User: What is the target?

Advisor: It is RirA, an iron-responsive repressor from Hyphomicrobiales, possibly just one domain of it.

User: The target sequence is: MRLTKQTGYALRILIHCGQAQGKLVKVPEIARAYQITEHNLFKIIPLLVQRGVLETVRGRGGGIRLARPAKDIRLGEVVKATEETRIEADCLGGDIGACPIRPIAPINRILDEAISAFIDVLEQYTLEDLVTARPKPRAEAIAALSGKAPTIQ

The starting design, a 68-residue minibinder, is: GGDAMTKEERDEVFEAAREEFKGDPTLQALLAIARAFLQQLFEDDDELNTAFANIFIDGMLRIRAEQQ

The predicted pose of the binder on its target:
Amino acid sequence: MRLTKQTGYALRILIHCGQAQGKLVKVPEIARAYQITEHNLFKIIPLLVQRGVLETVRGRGGGIRLARPAKDIRLGEVVKATEETRIEADCLGGDIGACPIRPIAPINRILDEAISAFIDVLEQYTLEDLVTARPKPRAEAIAALSGKAPTIQ
Amino acid sequence: GGDAMTKEERDEVFEAAREEFKGDPTLQALLAIARAFLQQLFEDDDELNTAFANIFIDGMLRIRAEQQ
């Protein structure tokens, strides 16, 4: 799995648009708010439009906004939209004998399971969970983990 | 924000998680992926890093609970 700055930029764009609550947002406004060049924004916005996550409105008073409510935009679909290489695409669209994720040594299976789990965790959360001012931490879970590491206390 | 964890606090939580998930190779690998994700994408954004740290810790605890 390859993580790129595009994923980080995409998430910031979407959070900003979600905080705008349906109002159109100008590209230069986003560029200033997050110190992202307009050149990079022009590379990322089409990816999000293609996935039905953003929409663009042309003309005076135009800009960008969420194409679906923030509660319906899964974080996993954002990561998938901005990552260029997918193991599943190689196995589905290419020579099955060349597929790198066919059952092989246990270490490769562990990595495949971990990547799948990483995406599955993100699929369980939505953009709304990031836009509402502070996604509430599972305070009990975090405190329990911190309390189980005595050297931290 | 006022509830955001610092980098040091997040590192402590992730170290505690690493010990808690000792013996589960998939959760160990997931934790490493999550830490790399945060370090690469959200430099100096403590609110976003805290939100994603909470998401991954909650998700890993759910995975382990489903295995029980």

Where does it sit?

Advisor: On a largely helical, hydrophobic surface formed by the target's first residues, Leu75 and the stretch from Ile110 to Leu145. All structures and binding effects here come from prediction, not laboratory measurement.

User: Each step changes the binder, starting from the best design so far. The first swaps phenylalanine 37 to tyrosine and isoleucine 55 to lysine. Phe37 touches target Leu3 and Phe118, and Ile55 touches target Tyr125. Should these swaps be avoided?

Advisor: Yes, predicted binding drops. Tyr37 adds a hydrogen bond to target Thr7, and Lys55 stays against Tyr125. Polar groups may suit these hydrophobic spots poorly, but neither swap can be blamed alone.

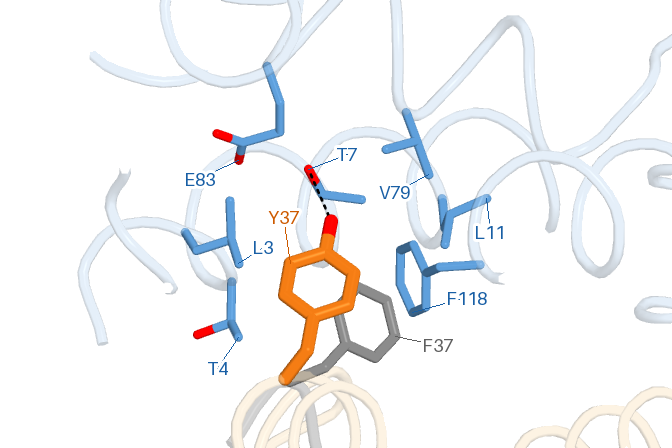
Phenylalanine 37 to tyrosine near target Leu3, Thr7 and Phe118, with the old side chain gray, the new one orange and target residues blue. Here and below, any dashes link polar atoms that lie close in one sampled model; the description keeps to bonds found in a majority of the models.

User: Binder Pro25 rests on target Ile110, and Ala34 grazes target Phe118. Would proline 25 to leucine with alanine 34 to phenylalanine disrupt binding?

Advisor: No, modelled binding looks undisturbed, and the starting design stays. Phe34 reaches target Phe118 and Val121, but binder Phe56 loses both, so one ring may simply displace another. Leu25 still meets Ile110.

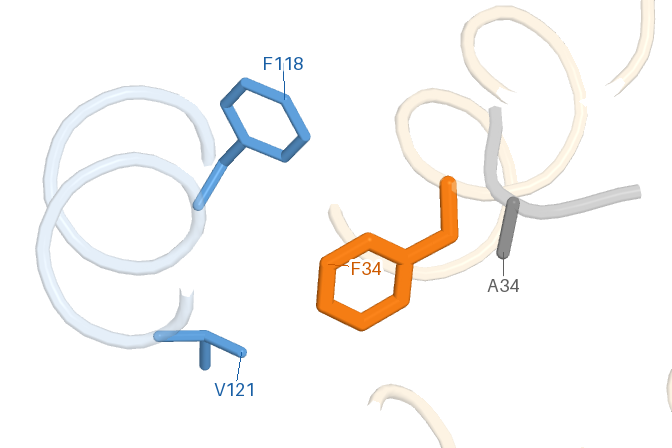
Alanine 34 to phenylalanine, with target Phe118 and Val121.

User: Binder Thr26, in helix 2, hydrogen-bonds to target Glu113 and touches Ala114. How does threonine 26 to valine change affinity?

Advisor: The prediction is that it rises, making this the best design so far. Valine loses the hydrogen bond but lies against both residues. A methyl replacing the hydroxyl probably costs less to bury and suits the helix better.

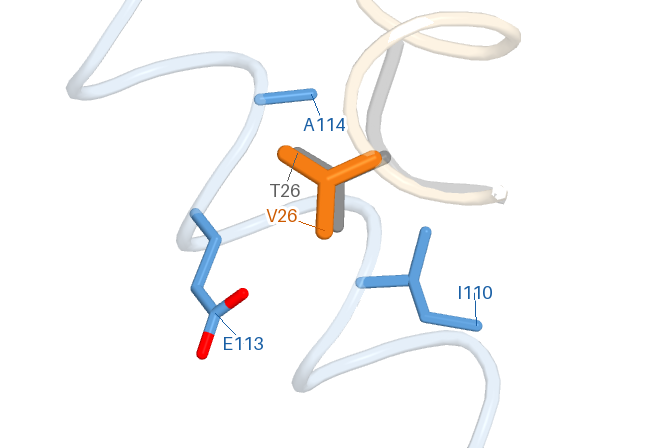
Threonine 26 to valine, with target Ile110, Glu113 and Ala114.

User: Binder Ala16, in helix 1, only brushes target Leu145. What does alanine 16 to leucine do to affinity?

Advisor: It leaves predicted affinity about the same, so alanine stays. Leu16 reaches target Ile142, but binder Val13 loses Ile142 and Glu20 loses Leu145, which suggests an even trade.

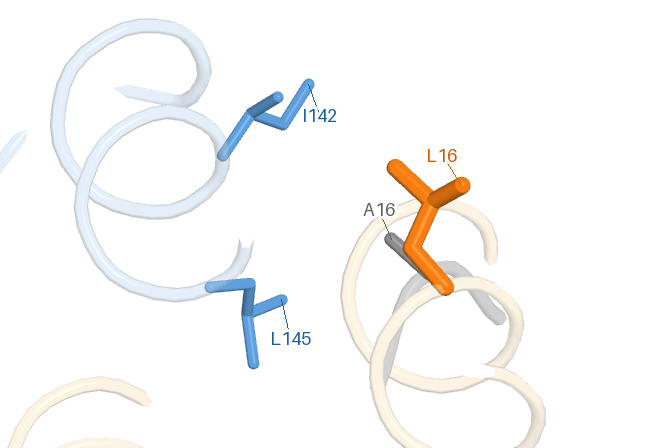
Alanine 16 to leucine, with target Ile142 and Leu145.

User: Binder Asp3 and Ala51 lightly touch target Pro137 and Leu130, respectively. Compare aspartate 3 to glycine plus alanine 51 to isoleucine with the best design so far: which binds more tightly?

Advisor: The variant does, by prediction, so both swaps carry forward. Ile51 settles against target Ala133 and Pro135, while Gly3 only skims that loop. The added hydrophobic surface plausibly helps, though its effect is not isolated.

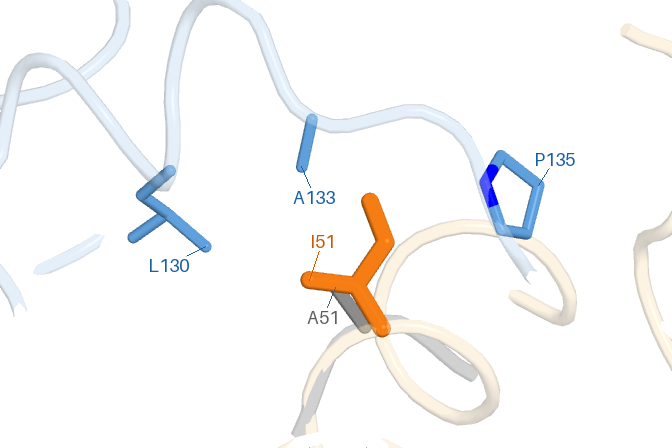
Alanine 51 to isoleucine, with target Leu130, Ala133 and Pro135.

User: Binder Phe52, in helix 3, sits among target Leu11, Leu75, Leu122 and Leu130. In which direction does phenylalanine 52 to proline push binding?

Advisor: Downward, in the prediction. Proline retains only a faint touch on Leu130. It likely leaves the leucine pocket empty and strains the helix.

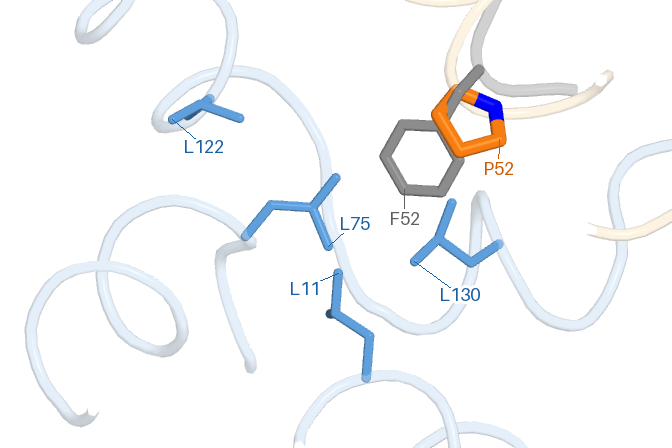
Phenylalanine 52 to proline, with target Leu11, Leu75, Leu122 and Leu130.

User: Binder Gly1 has no steady contact, while Leu30 lies on target Ala117 and Phe118. Should glycine 1 to proline with leucine 30 to glutamine be avoided?

Advisor: Yes, predicted binding falls sharply. Pro1 also makes no steady contact, and Gln30 keeps leucine's neighbors while hydrogen-bonding to the Ala117 backbone. Burying an amide on this hydrophobic patch is the likelier cause, though the swaps come together.

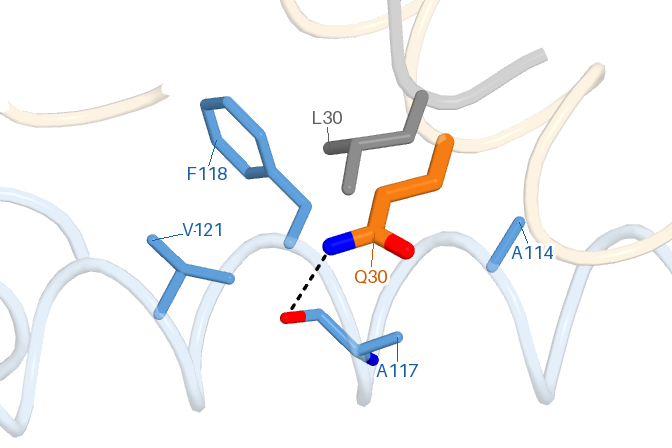
Leucine 30 to glutamine, with target Ala114, Ala117, Phe118 and Val121.

User: Binder Asp58, in helix 3, forms a salt bridge with target Lys136. Would aspartate 58 to proline disrupt binding?

Advisor: Yes, modelled binding is severely disrupted. The bridge disappears, Pro58 merely grazes target Tyr125, and binder Leu61 loses target Ala144. Both the missing charge and a distorted helix could contribute, since proline lacks a backbone hydrogen-bond donor.

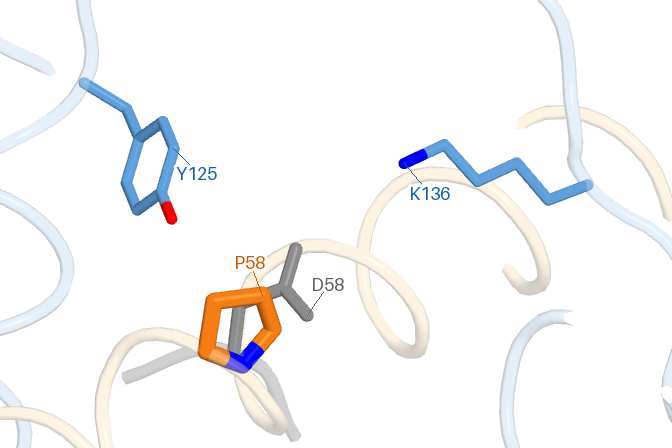
Aspartate 58 to proline, with target Tyr125 and Lys136.

User: Binder Leu61 leans on target Ala144 and Leu145. How does leucine 61 to serine change affinity?

Advisor: Predicted affinity hardly moves, so leucine stays. Ser61 hydrogen-bonds to the Ala144 backbone, which may offset the lost packing, or the position may contribute little.

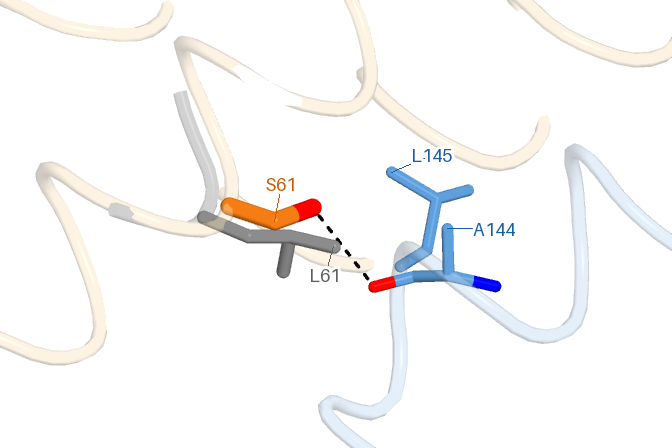
Leucine 61 to serine, with target Ala144 and Leu145.

User: Binder Ala16 now brushes target Ile142 and Leu145. What does alanine 16 to glutamine do to affinity?

Advisor: It leaves computed affinity essentially alone, and alanine remains. Gln16 makes fuller contact with both residues, but as with leucine, extra reach here seems to add little.

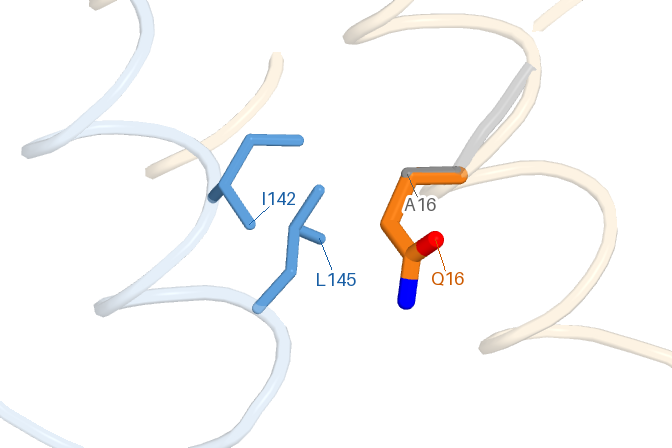
Alanine 16 to glutamine, with target Ile142 and Leu145.

User: Binder Val13 nestles against target Arg138, Ala141 and Ile142, and Leu48 meets target Ile15. Which binds more tightly, valine 13 to serine plus leucine 48 to isoleucine, or the best design so far?

Advisor: The best design so far is predicted to. Ser13 keeps only slight contact with Ile142, and Ile48 with Ile15. Shrinking one side chain and reshaping the other apparently loosens both spots, and either could account for the loss.

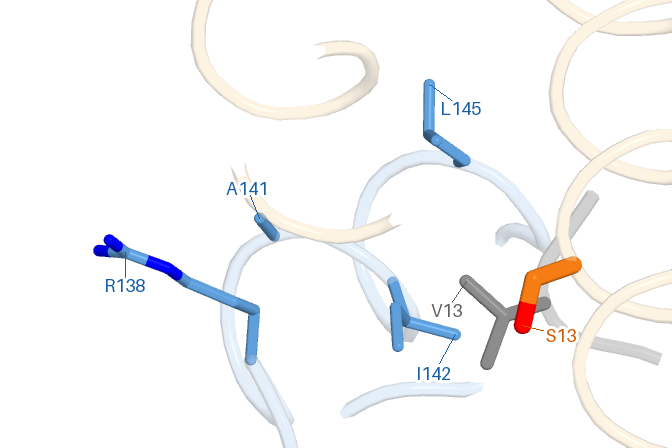
Valine 13 to serine, with target Arg138, Ala141, Ile142 and Leu145.

User: Binder Glu9 lies along target Arg138, and Ile63 skims target Ala117 and Val121. Which way does glutamate 9 to arginine with isoleucine 63 to leucine push binding?

Advisor: Predicted binding goes down. Arg9 has no steady contact, Leu63 just grazes Ala117, and binder Glu12 loses its salt bridge to Arg138. Repulsion between the arginines is possible, but the swaps' effects cannot be separated.

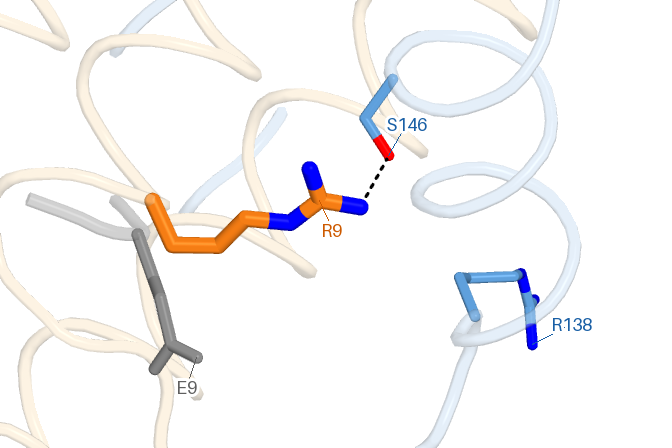
Glutamate 9 to arginine, with target Arg138 and Ser146.

User: Binder Gln40 lightly touches target Leu3, Thr4 and Lys5. Leu41 rests on target Thr7 and Gly8. Should glutamine 40 to lysine with leucine 41 to asparagine be avoided?

Advisor: No, the pair boosts predicted binding and becomes the best design so far. Lys40 lies more fully along Leu3, Thr4 and Lys5, and Asn41 hydrogen-bonds to the Gly8 backbone. A long side chain and a polar partner for exposed backbone may both suit this edge, though neither earns the credit alone.

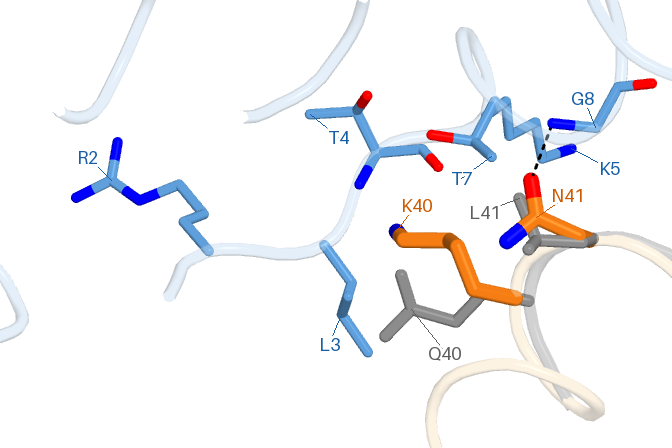
Glutamine 40 to lysine and leucine 41 to asparagine, with target Leu3, Thr4, Lys5, Thr7 and Gly8.

User: Binder Ala4 brushes target Pro135, and Ile33 contacts target Ala114, Ile115 and Phe118. Would alanine 4 to valine with isoleucine 33 to valine disrupt binding?

Advisor: No, modelled binding holds steady, and neither swap is kept. Val4 sits more firmly on Pro135, while the shorter Val33 retains only Phe118. The effects may cancel, or both may be small.

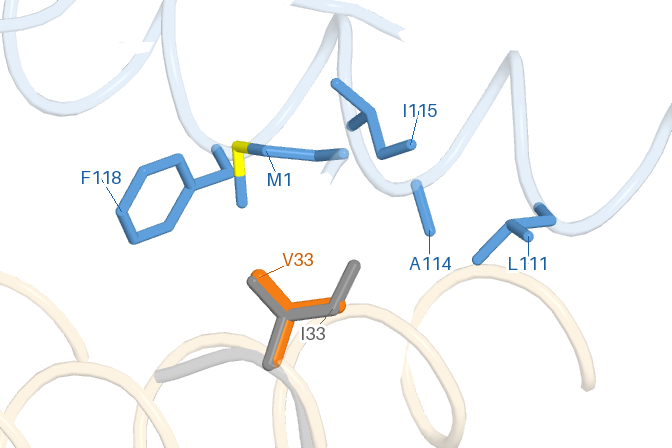
Isoleucine 33 to valine, with target Ala114, Ile115 and Phe118.

User: Binder Glu9 still adjoins target Arg138, and Phe21 touches target Leu145. How does glutamate 9 to threonine with phenylalanine 21 to tryptophan change affinity?

Advisor: It lowers predicted affinity. Trp21 keeps Leu145, but Thr9 has no steady contact and binder Glu12 again loses its bridge to Arg138. Threonine is uncharged, so losing glutamate could explain both results at this position better than repulsion does. Each involves a second swap, however.

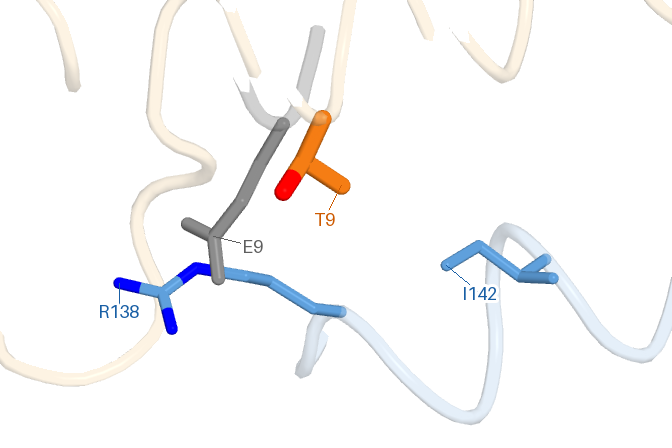
Glutamate 9 to threonine, with target Arg138 and Ile142.

User: With binder Leu61 against target Ala144 and Leu145, what does leucine 61 to isoleucine do to affinity?

Advisor: It makes no real difference to predicted affinity, so leucine stays. Ile61 touches the same residues. Together with the serine result, this suggests a tolerant position.

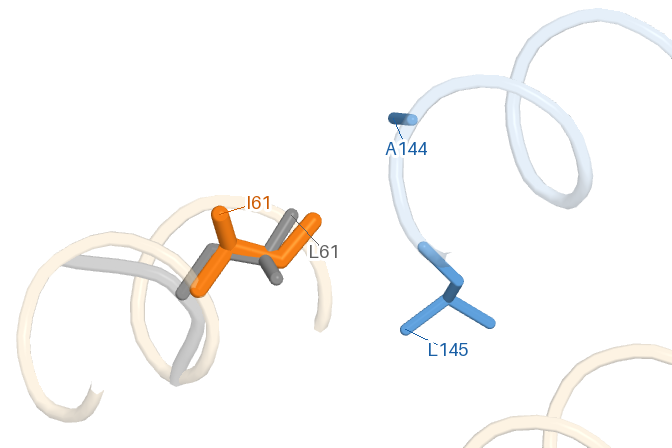
Leucine 61 to isoleucine, with target Ala144 and Leu145.

User: Which design is best overall?

Advisor: The one carrying aspartate 3 to glycine, threonine 26 to valine, glutamine 40 to lysine, leucine 41 to asparagine and alanine 51 to isoleucine. It is predicted to bind far better than the start, with a confidently modelled interface.

Its sequence is: GGGAMTKEERDEVFEAAREEFKGDPVLQALLAIARAFLQKNFEDDDELNTIFANIFIDGMLRIRAEQQ

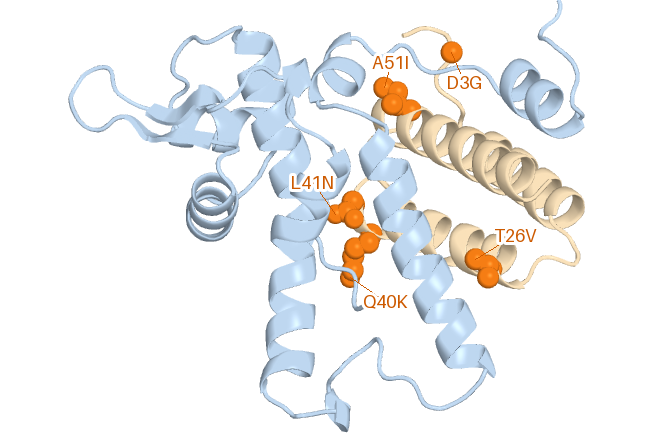
The whole final complex, with the target pale blue, the binder pale orange and the side chains that differ from the start as orange spheres.

User: What does this target want from a binder?

Advisor: The predictions favor a hydrophobic center: binder Phe52 in the target's leucine pocket, Leu30, Phe37 and Phe56 around target Phe118, and valine at 26 against target Ala114. Nonpolar Val13, Leu48, Ile51 and Ile55 appear to extend it, though the evidence for them, as for Leu30 and Phe37, comes from paired swaps.

Around that center, they favor acidic binder residues facing target bases, with Asp58 at Lys136 and Glu9 and Glu12 near Arg138. Binder Lys40 and Asn41 together suit the target's N-terminal edge, while positions 16 and 61 tolerate both polar and nonpolar side chains.

They argue against proline within helix 3, polar groups on the hydrophobic center and removing the acids. An added contact or hydrogen bond does not by itself mean tighter predicted binding.